# Side-chain changes in a minibinder against a TGS domain-containing protein

The target was a TGS domain-containing protein from a Dehalococcoidales bacterium, possibly a single domain of it: MELTQLDDDAAEGFRAEFGITEPGLDRIIKLSYELLGLISFFTIASDEVKAWSIPKGTDALKAAGKIHSDMERGFIRAEVISYNDMVKCGSLSEAHKKGLLRLEGKSYIVQDGDVITFLFNV

The starting design was a 69-residue minibinder: SQEEAIKEGKELFEKGIYNEKALGYYLAYLVDEYDEGIDVKKEAKELKEVFKKYFDEERYKYALEELIQ

The predicted pose of the binder on its target:
């Protein structure tokens, strides 16, 4: 399936242009994800946002493993916030103060648009 | 294996031998017990004090706060 894994670079590049994205192209990409049963989640590291494509229904443990096997092996918690709430708060510290940062375990089913920081032990 | 590392981390903590990697594995053990419904509040408070005294607590602070509630 050549398009089932829109890789994180392609998805990130598309989203980075969100203010300039043409409506028709954005809709086609979204419909393709829906037809393939895919959702996206995001991670933030060193001021870089990365997007990851996973099947709908994937739990946090498996999502961590998509990034790196060390994250799956040493999984402790997933710190989760929606994209919209992250934008409103501007920082993870502020999101935590407002009760918008959720701490989820291995079995949490990742939702489309989740911004996740994985806590793991190497 | 992770199970072996968790067991070692727990044993070292009980002996008062603290290194950050071992403490991280002990934290993982407490989180697993917490998820199973076991009250780990006392142990989490003790672990938090060790992190505060010897190491940078910042990385683990939200997980520790969850266990202590």
């Amino acid at each position: 399936m050549e398009l089932t894994q829109l890789d994180d670079d392609a998805a990130e590049g598309f989203r980075a242009e969100f203010g300039i994205t043409e409506p028709g192209l954005d809709r086609i990409i979204k419909l393709s994800y829906e037809l393939l049963g895919l959702i996206s989640f995001f991670t933030i590291a060193s001021d870089e946002v990365k997007a990851w494509s996973i099947p709908k229904g994937t739990d946090a443990l498996k999502a961590a493993g998509k990034i790196h096997s060390d994250m799956e092996r040493g999984f402790i918690r997933a710190e989760v916030i929606s994209y919209n709430d992250m934008v409103k708060c501007g920082s993870l510290s502020e999101a935590h103060k407002k009760g918008l940062l959720r701490l989820e375990g291995k079995s949490y089913i990742v939702q489309d648009g989740d911004v996740i920081t994985f806590l793991f032990n190497v | 294996s992770q199970e072996e590392a968790i067991k070692e981390g727990k044993e070292l903590f009980e002996k008062g031998i603290y290194n950050e990697k071992a403490l991280g594995y002990y934290l993982a053990y407490l989180v697993d017990e917490y998820d199973e419904g076991i009250d780990v509040k006392k142990e989490a408070k003790e672990l938090k004090e060790v992190f505060k005294k010897y190491f940078d607590e910042e990385r683990y602070k939200y997980a520790l706060e969850e266990l202590i509630q």

The target site combined hydrophobic strand residues (Ile76, Leu103, Leu119) with positive charges (Arg73, Arg77, Lys106) and hydrogen-bonding groups (Asn121 and the Phe120 backbone). The binder met it mainly through helices 2 and 4, with a contribution from helix 1.

All structures and binding effects described here were predicted by computer, not measured. Each mutant was made from, and compared with, the current lead, meaning the best design up to that point.

## Tryptophan in place of Tyr62

With tryptophan in place of Tyr62 in binder helix 4, predicted binding was greatly improved. Tyrosine had rested against target His96, Leu101 and Leu103, whereas tryptophan lay against Arg77, Leu103 and Leu119, a surface its larger ring probably covered better. Binder Ala28 also gained contact with target Ile76, although binder Gln2 lost a hydrogen bond to the target's Arg73 backbone. This mutant became the current lead.

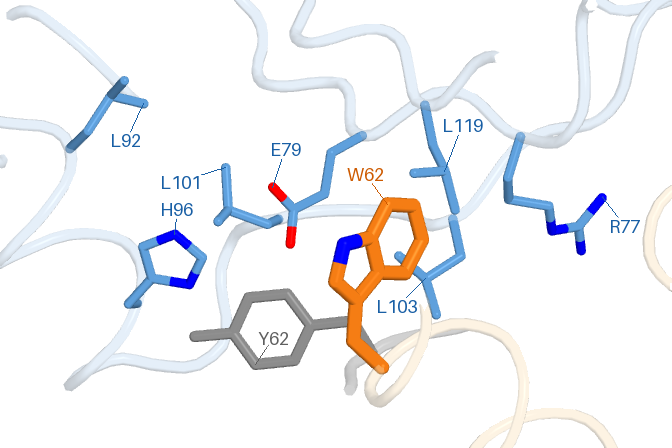
Binder Tyr62 (gray) and its replacement, tryptophan (orange), are shown with target residues (blue) including Arg77, His96, Leu103 and Leu119. Throughout, dashed lines are the polar contacts of just the one model drawn; the text counts only contacts that most of the models share.

## Leucine in place of Arg59

Leucine in place of Arg59 in binder helix 4 was expected to reduce affinity sharply. Arginine had touched target Leu119 and hydrogen-bonded to the Phe120 backbone. Leucine, whose side chain cannot form that bond, kept no consistent contact. The binder also shifted, and its Tyr25 left target Gly74.

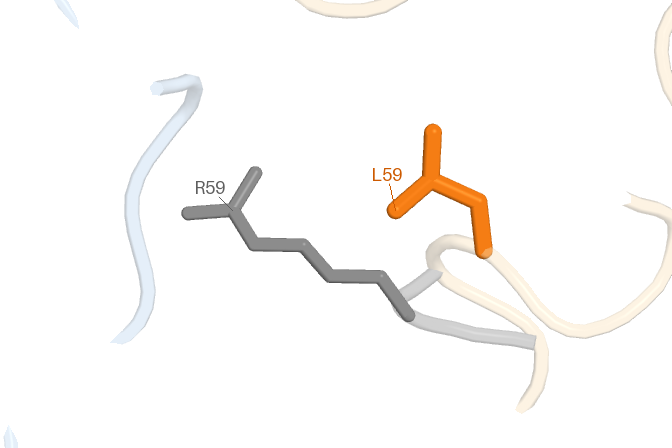
Leucine in place of Arg59, with the earlier binder superimposed on the new pose.

## Arginine in place of Ser1

The mutant with arginine in place of Ser1, at the binder's amino terminus, was far inferior by the score. Both residues only grazed target Arg73. Repulsion between positive charges was a possible cause, though the contacts showed no difference.

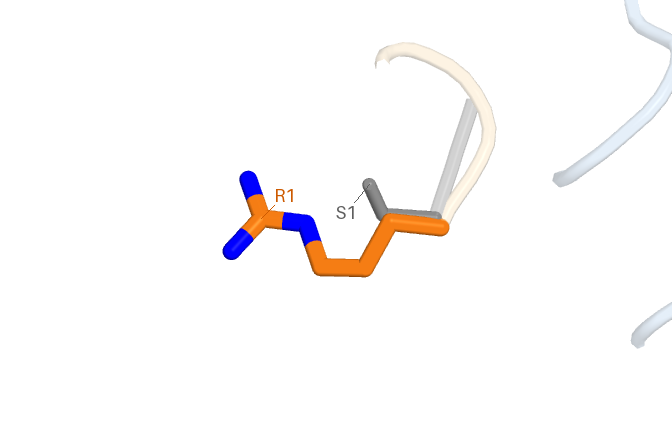
Arginine in place of binder Ser1, in close-up.

## Lysine in place of Ala63

Lysine in place of Ala63 in binder helix 4 greatly reduced predicted binding. Alanine had just brushed target Leu119, and the mutant could not be placed reliably on the target. A long, charged side chain may have fitted poorly beside that hydrophobic residue.

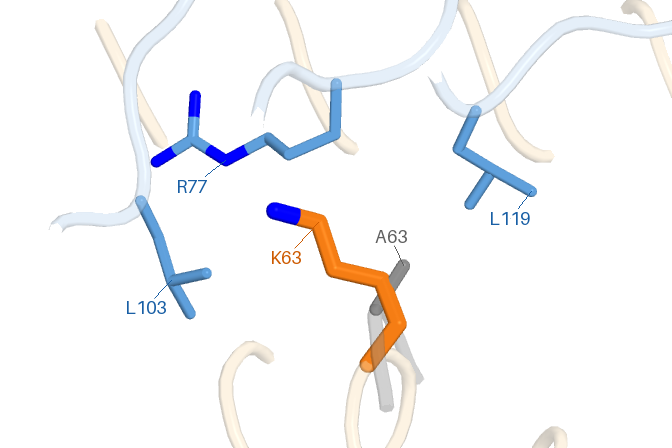
Lysine in place of Ala63, overlaid on the earlier pose, with target Arg77, Leu103 and Leu119.

## Methionine in place of Gln2

With methionine in place of Gln2 in binder helix 1, the design was markedly inferior by the score. Glutamine had lain against target Arg73 and hydrogen-bonded to Lys106 and the Phe75 backbone. The mutant's position was uncertain, perhaps because methionine lacks the polar tip for those bonds.

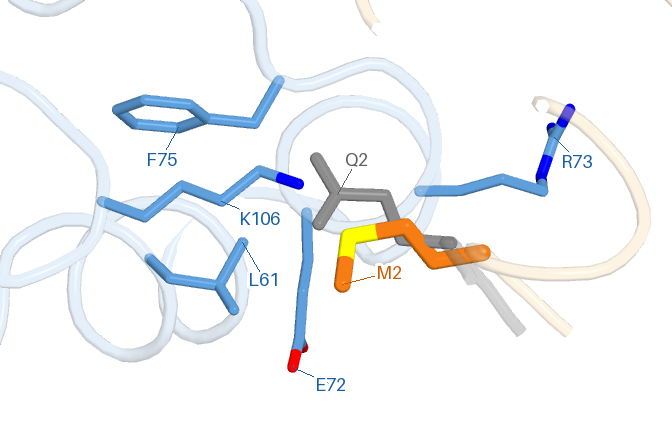
Methionine in place of Gln2, near target Arg73, Phe75 and Lys106.

## Glutamate in place of Asp32

Glutamate in place of Asp32 in binder helix 2 was expected to reduce affinity substantially. Aspartate had formed a salt bridge with target Lys106, while the mutant gave no trustworthy binding arrangement. Glutamate keeps the charge but adds a methylene group, so reach presumably mattered.

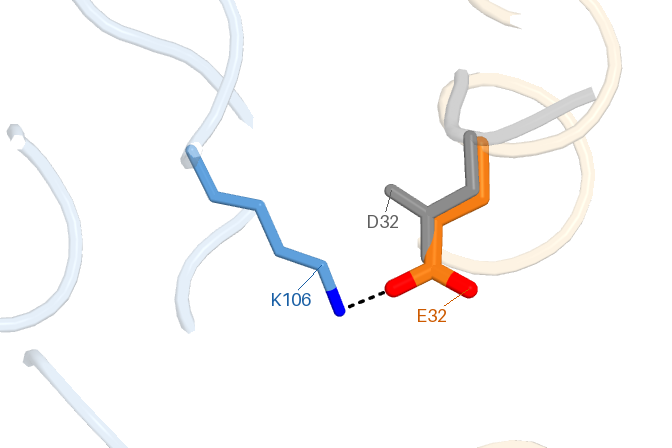
Glutamate in place of Asp32, beside target Lys106.

## Arginine in place of Gln2

Arginine in place of Gln2 in binder helix 1 improved predicted binding. It kept the contact with target Arg73 and the hydrogen bond to the Phe75 backbone, and also reached target Leu61. The hydrogen bond to target Lys106 gave way to a close approach of like charges. Meanwhile, binder Asp32 settled against that lysine, and binder Ala28 parted from target Ile76. A longer reach with a polar tip may have outweighed the repulsion. The change was carried forward.

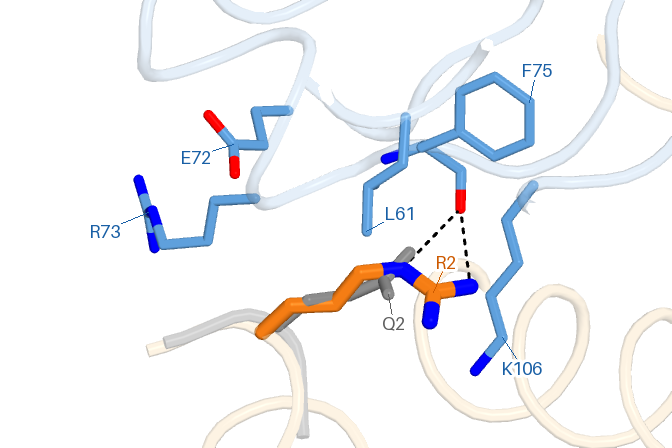
Arginine in place of Gln2, with target Leu61, Arg73, Phe75 and Lys106.

## Tyrosine in place of Leu27

Tyrosine in place of Leu27 in binder helix 2 proved far inferior by the score. Leucine had made a hydrophobic contact with target Ile76. The mutant had no dependable placement, suggesting that a bulky, hydroxyl-bearing ring did not fit there.

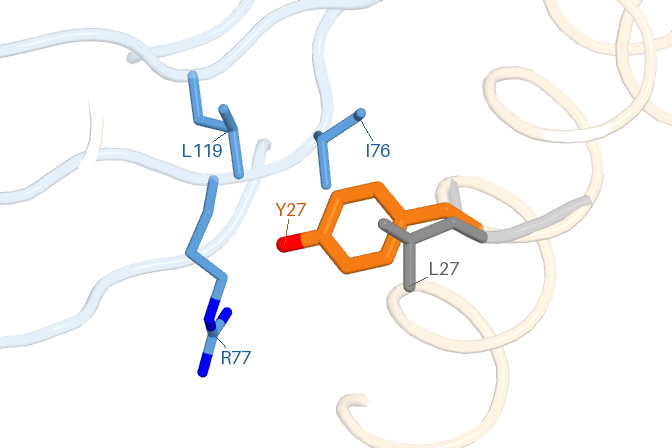
Tyrosine in place of Leu27, overlaid on the earlier pose, with target Ile76, Arg77 and Leu119.

## Glutamate in place of Tyr25

With glutamate in place of Tyr25 in binder helix 2, predicted binding was much reduced. Tyrosine had hydrogen-bonded to target Arg73 and covered both Arg73 and Gly74. The mutant's orientation was unresolved, so an opposite charge apparently could not substitute for the ring.

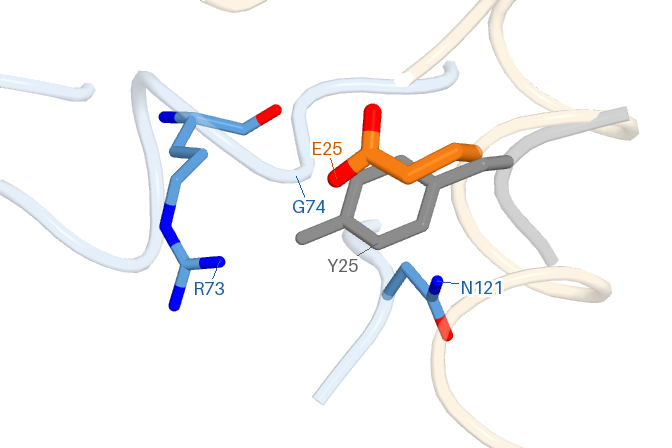
Glutamate in place of Tyr25, overlaid on the earlier pose, with target Arg73, Gly74 and Asn121.

## Glycine in place of Ala28

Glycine in place of Ala28 in binder helix 2 was expected to reduce affinity greatly. Either residue only skimmed target Phe75 and Ile76, so the contacts offered little explanation. Glycine's flexibility may have destabilized the helix.

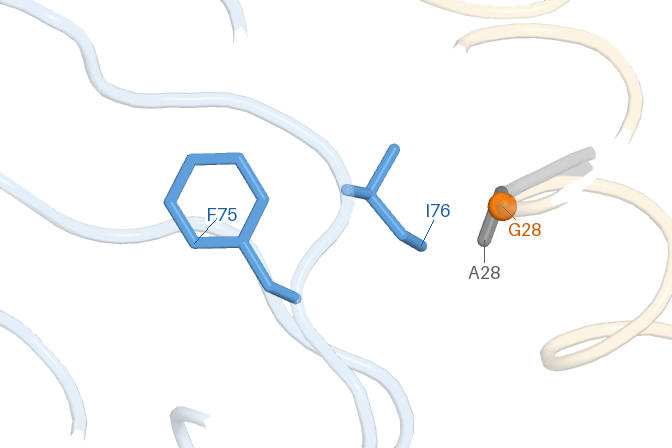
Glycine in place of Ala28, beside target Phe75 and Ile76.

## Glutamate in place of Ser1

The mutant with glutamate in place of Ser1, at the binder's amino terminus, was superior by the score. Where serine had hardly reached target Arg73, glutamate rested against it, and binder Ala28 regained target Ile76. No salt bridge appeared, but charge attraction would fit both this result and the loss with arginine here. This mutant became the current lead.

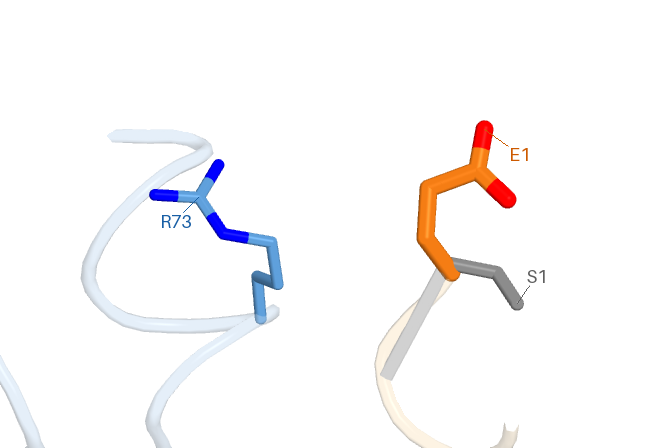
Glutamate in place of Ser1, beside target Arg73.

## Leucine in place of Lys21

Leucine in place of Lys21 in binder helix 2 strongly reduced predicted binding. This residue's hydrogen bond to target Asn121 came from its backbone and survived. Binder Ala28 lost contact with target Ile76, but that did not clearly explain so large an effect.

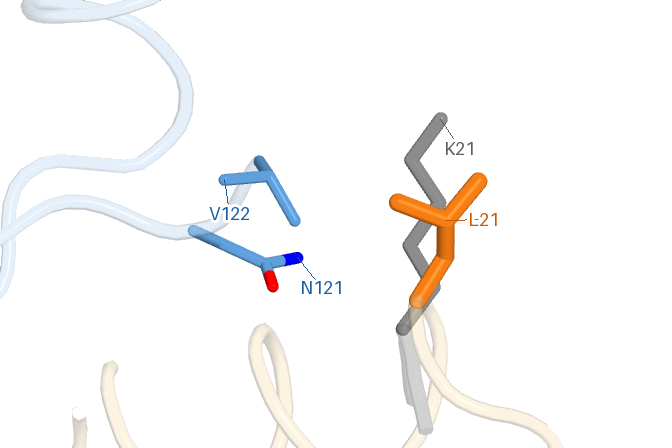
Leucine in place of Lys21, near target Asn121 and Val122.

## Arginine in place of Ala63

Arginine in place of Ala63 in binder helix 4 was far inferior by the score. Alanine's faint contact with target Leu119 had no lasting replacement. Binder Arg2 and Tyr25 gained contacts with target Arg73, but binder Ala28, Val31 and Arg59 lost theirs with target Ile76, Arg77 and Phe120, respectively. As with lysine, a long, positive side chain seemed to disturb the fit.

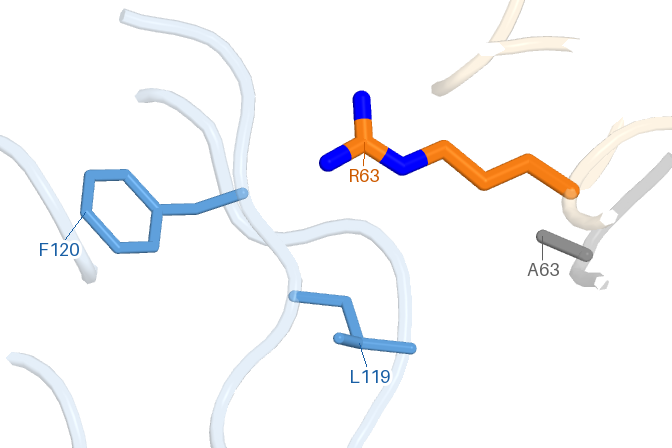
Arginine in place of Ala63, near target Leu119 and Phe120.

## Leucine in place of Gly24

With leucine in place of Gly24 in binder helix 2, a large reduction in affinity was expected. Glycine had sat just within reach of target Ile76 and Asn121. No convincing complex emerged for the mutant, probably because there was little room for a side chain.

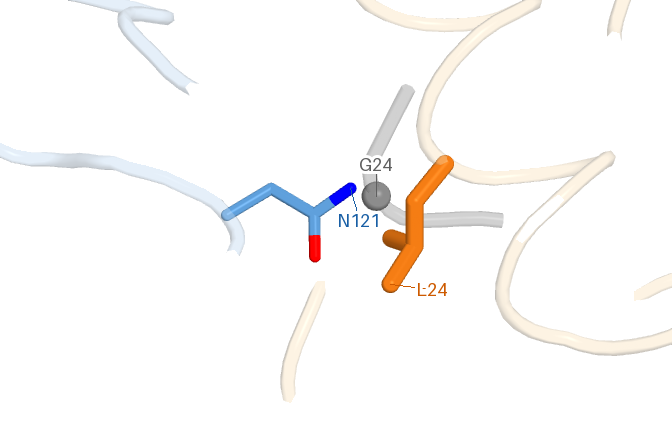
Leucine in place of Gly24, beside target Asn121.

## Arginine in place of Tyr60

Arginine in place of Tyr60 in binder helix 4 sharply reduced predicted binding. Tyrosine had spanned target Ile76 and Leu119 while hydrogen-bonding to Asn121. The mutant could not be positioned with confidence, and a flexible, charged chain was likely a poor cover for those hydrophobic residues.

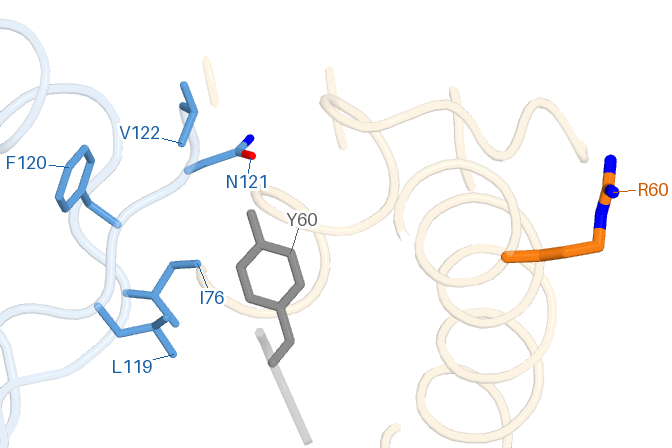
Arginine in place of Tyr60, overlaid on the earlier pose, with target Ile76, Leu119 and Asn121.

## Phenylalanine in place of Glu66

Phenylalanine in place of Glu66 in binder helix 4 left the design markedly inferior by the score. Glutamate had formed a salt bridge with target Arg77 and leaned on Leu103. The mutant's placement was doubtful, plausibly because a neutral ring could not replace the charge pair.

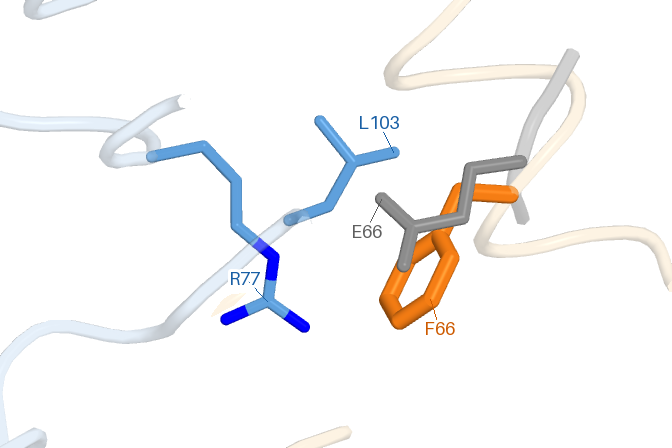
Phenylalanine in place of Glu66, with target Arg77 and Leu103.

## Asparagine in place of Arg2

Asparagine in place of Arg2 in binder helix 1 was expected to reduce affinity greatly. Yet it kept arginine's contacts with target Arg73 and Phe75, touched target Leu61, and added hydrogen bonds to Lys106 and the Arg73 backbone. Binder Tyr25 also gained target Gly74. However, binder Val31 lost target Ile76, and binder Tyr60 lost its hydrogen bond to target Asn121. The shorter side chain may have gained locally at the wider interface's expense.

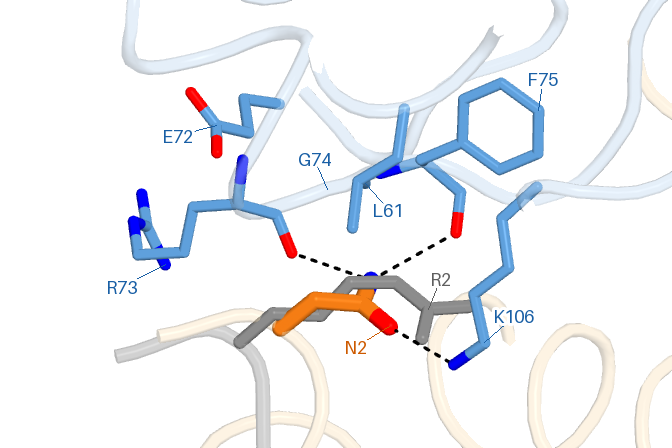
Asparagine in place of Arg2, with target Leu61, Arg73, Phe75 and Lys106.

## Valine in place of Arg59

With valine in place of Arg59 in binder helix 4, predicted binding was much reduced. Valine made no persistent target contact, and binder Ala28 slipped from target Ile76. Like leucine, valine forfeited the hydrogen bond to the target's Phe120 backbone, suggesting that this bond mattered.

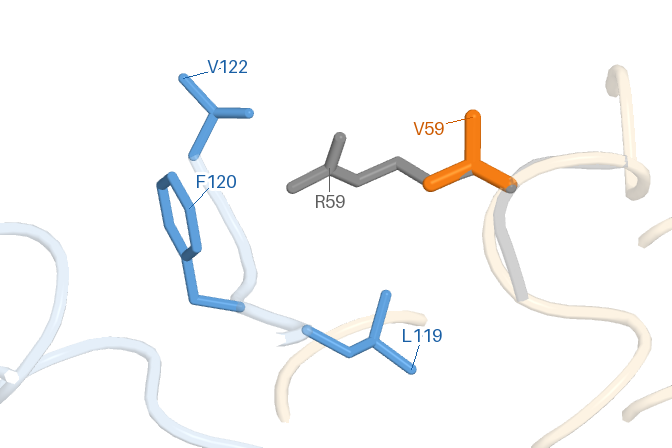
Valine in place of Arg59, near target Leu119, Phe120 and Val122.

## What the predictions favor for this target

The best design, far superior to the start by the score, carried Glu1, Arg2 and Trp62: EREEAIKEGKELFEKGIYNEKALGYYLAYLVDEYDEGIDVKKEAKELKEVFKKYFDEERYKWALEELIQ

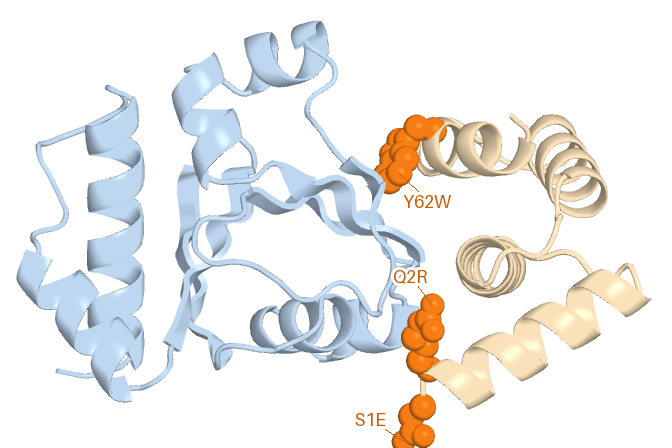
The final complex, with the target pale blue, the binder pale orange and the changed side chains as orange spheres.

The predictions favored hydrophobic cover for target Ile76, Leu103 and Leu119, supplied by binder Leu27, Ala28, Val31, Tyr60 and the large ring of Trp62. Acidic residues suited the target's positive charges: binder Glu1 met target Arg73, Asp32 met target Lys106, and Asp35 and Glu66 met target Arg77. Val31 and Asp35 were never varied, so their roles rested on modelled contacts alone.

Long hydrogen-bond donors were preferred at binder positions 2 and 59, where arginines reached the target backbone. Tyrosines at binder positions 25 and 60 each provided both a ring and a hydrogen bond, and lysine was preferred to leucine at 21 for unclear reasons.

On the binder, the predictions argued against large side chains at 24 and 63, tyrosine at 27, glycine at 28, a longer acid at 32 and positive charge at 1. They also disfavored charged replacements for the rings at 25 and 60, and hydrophobic replacements for the polar groups at 2, 59 and 66.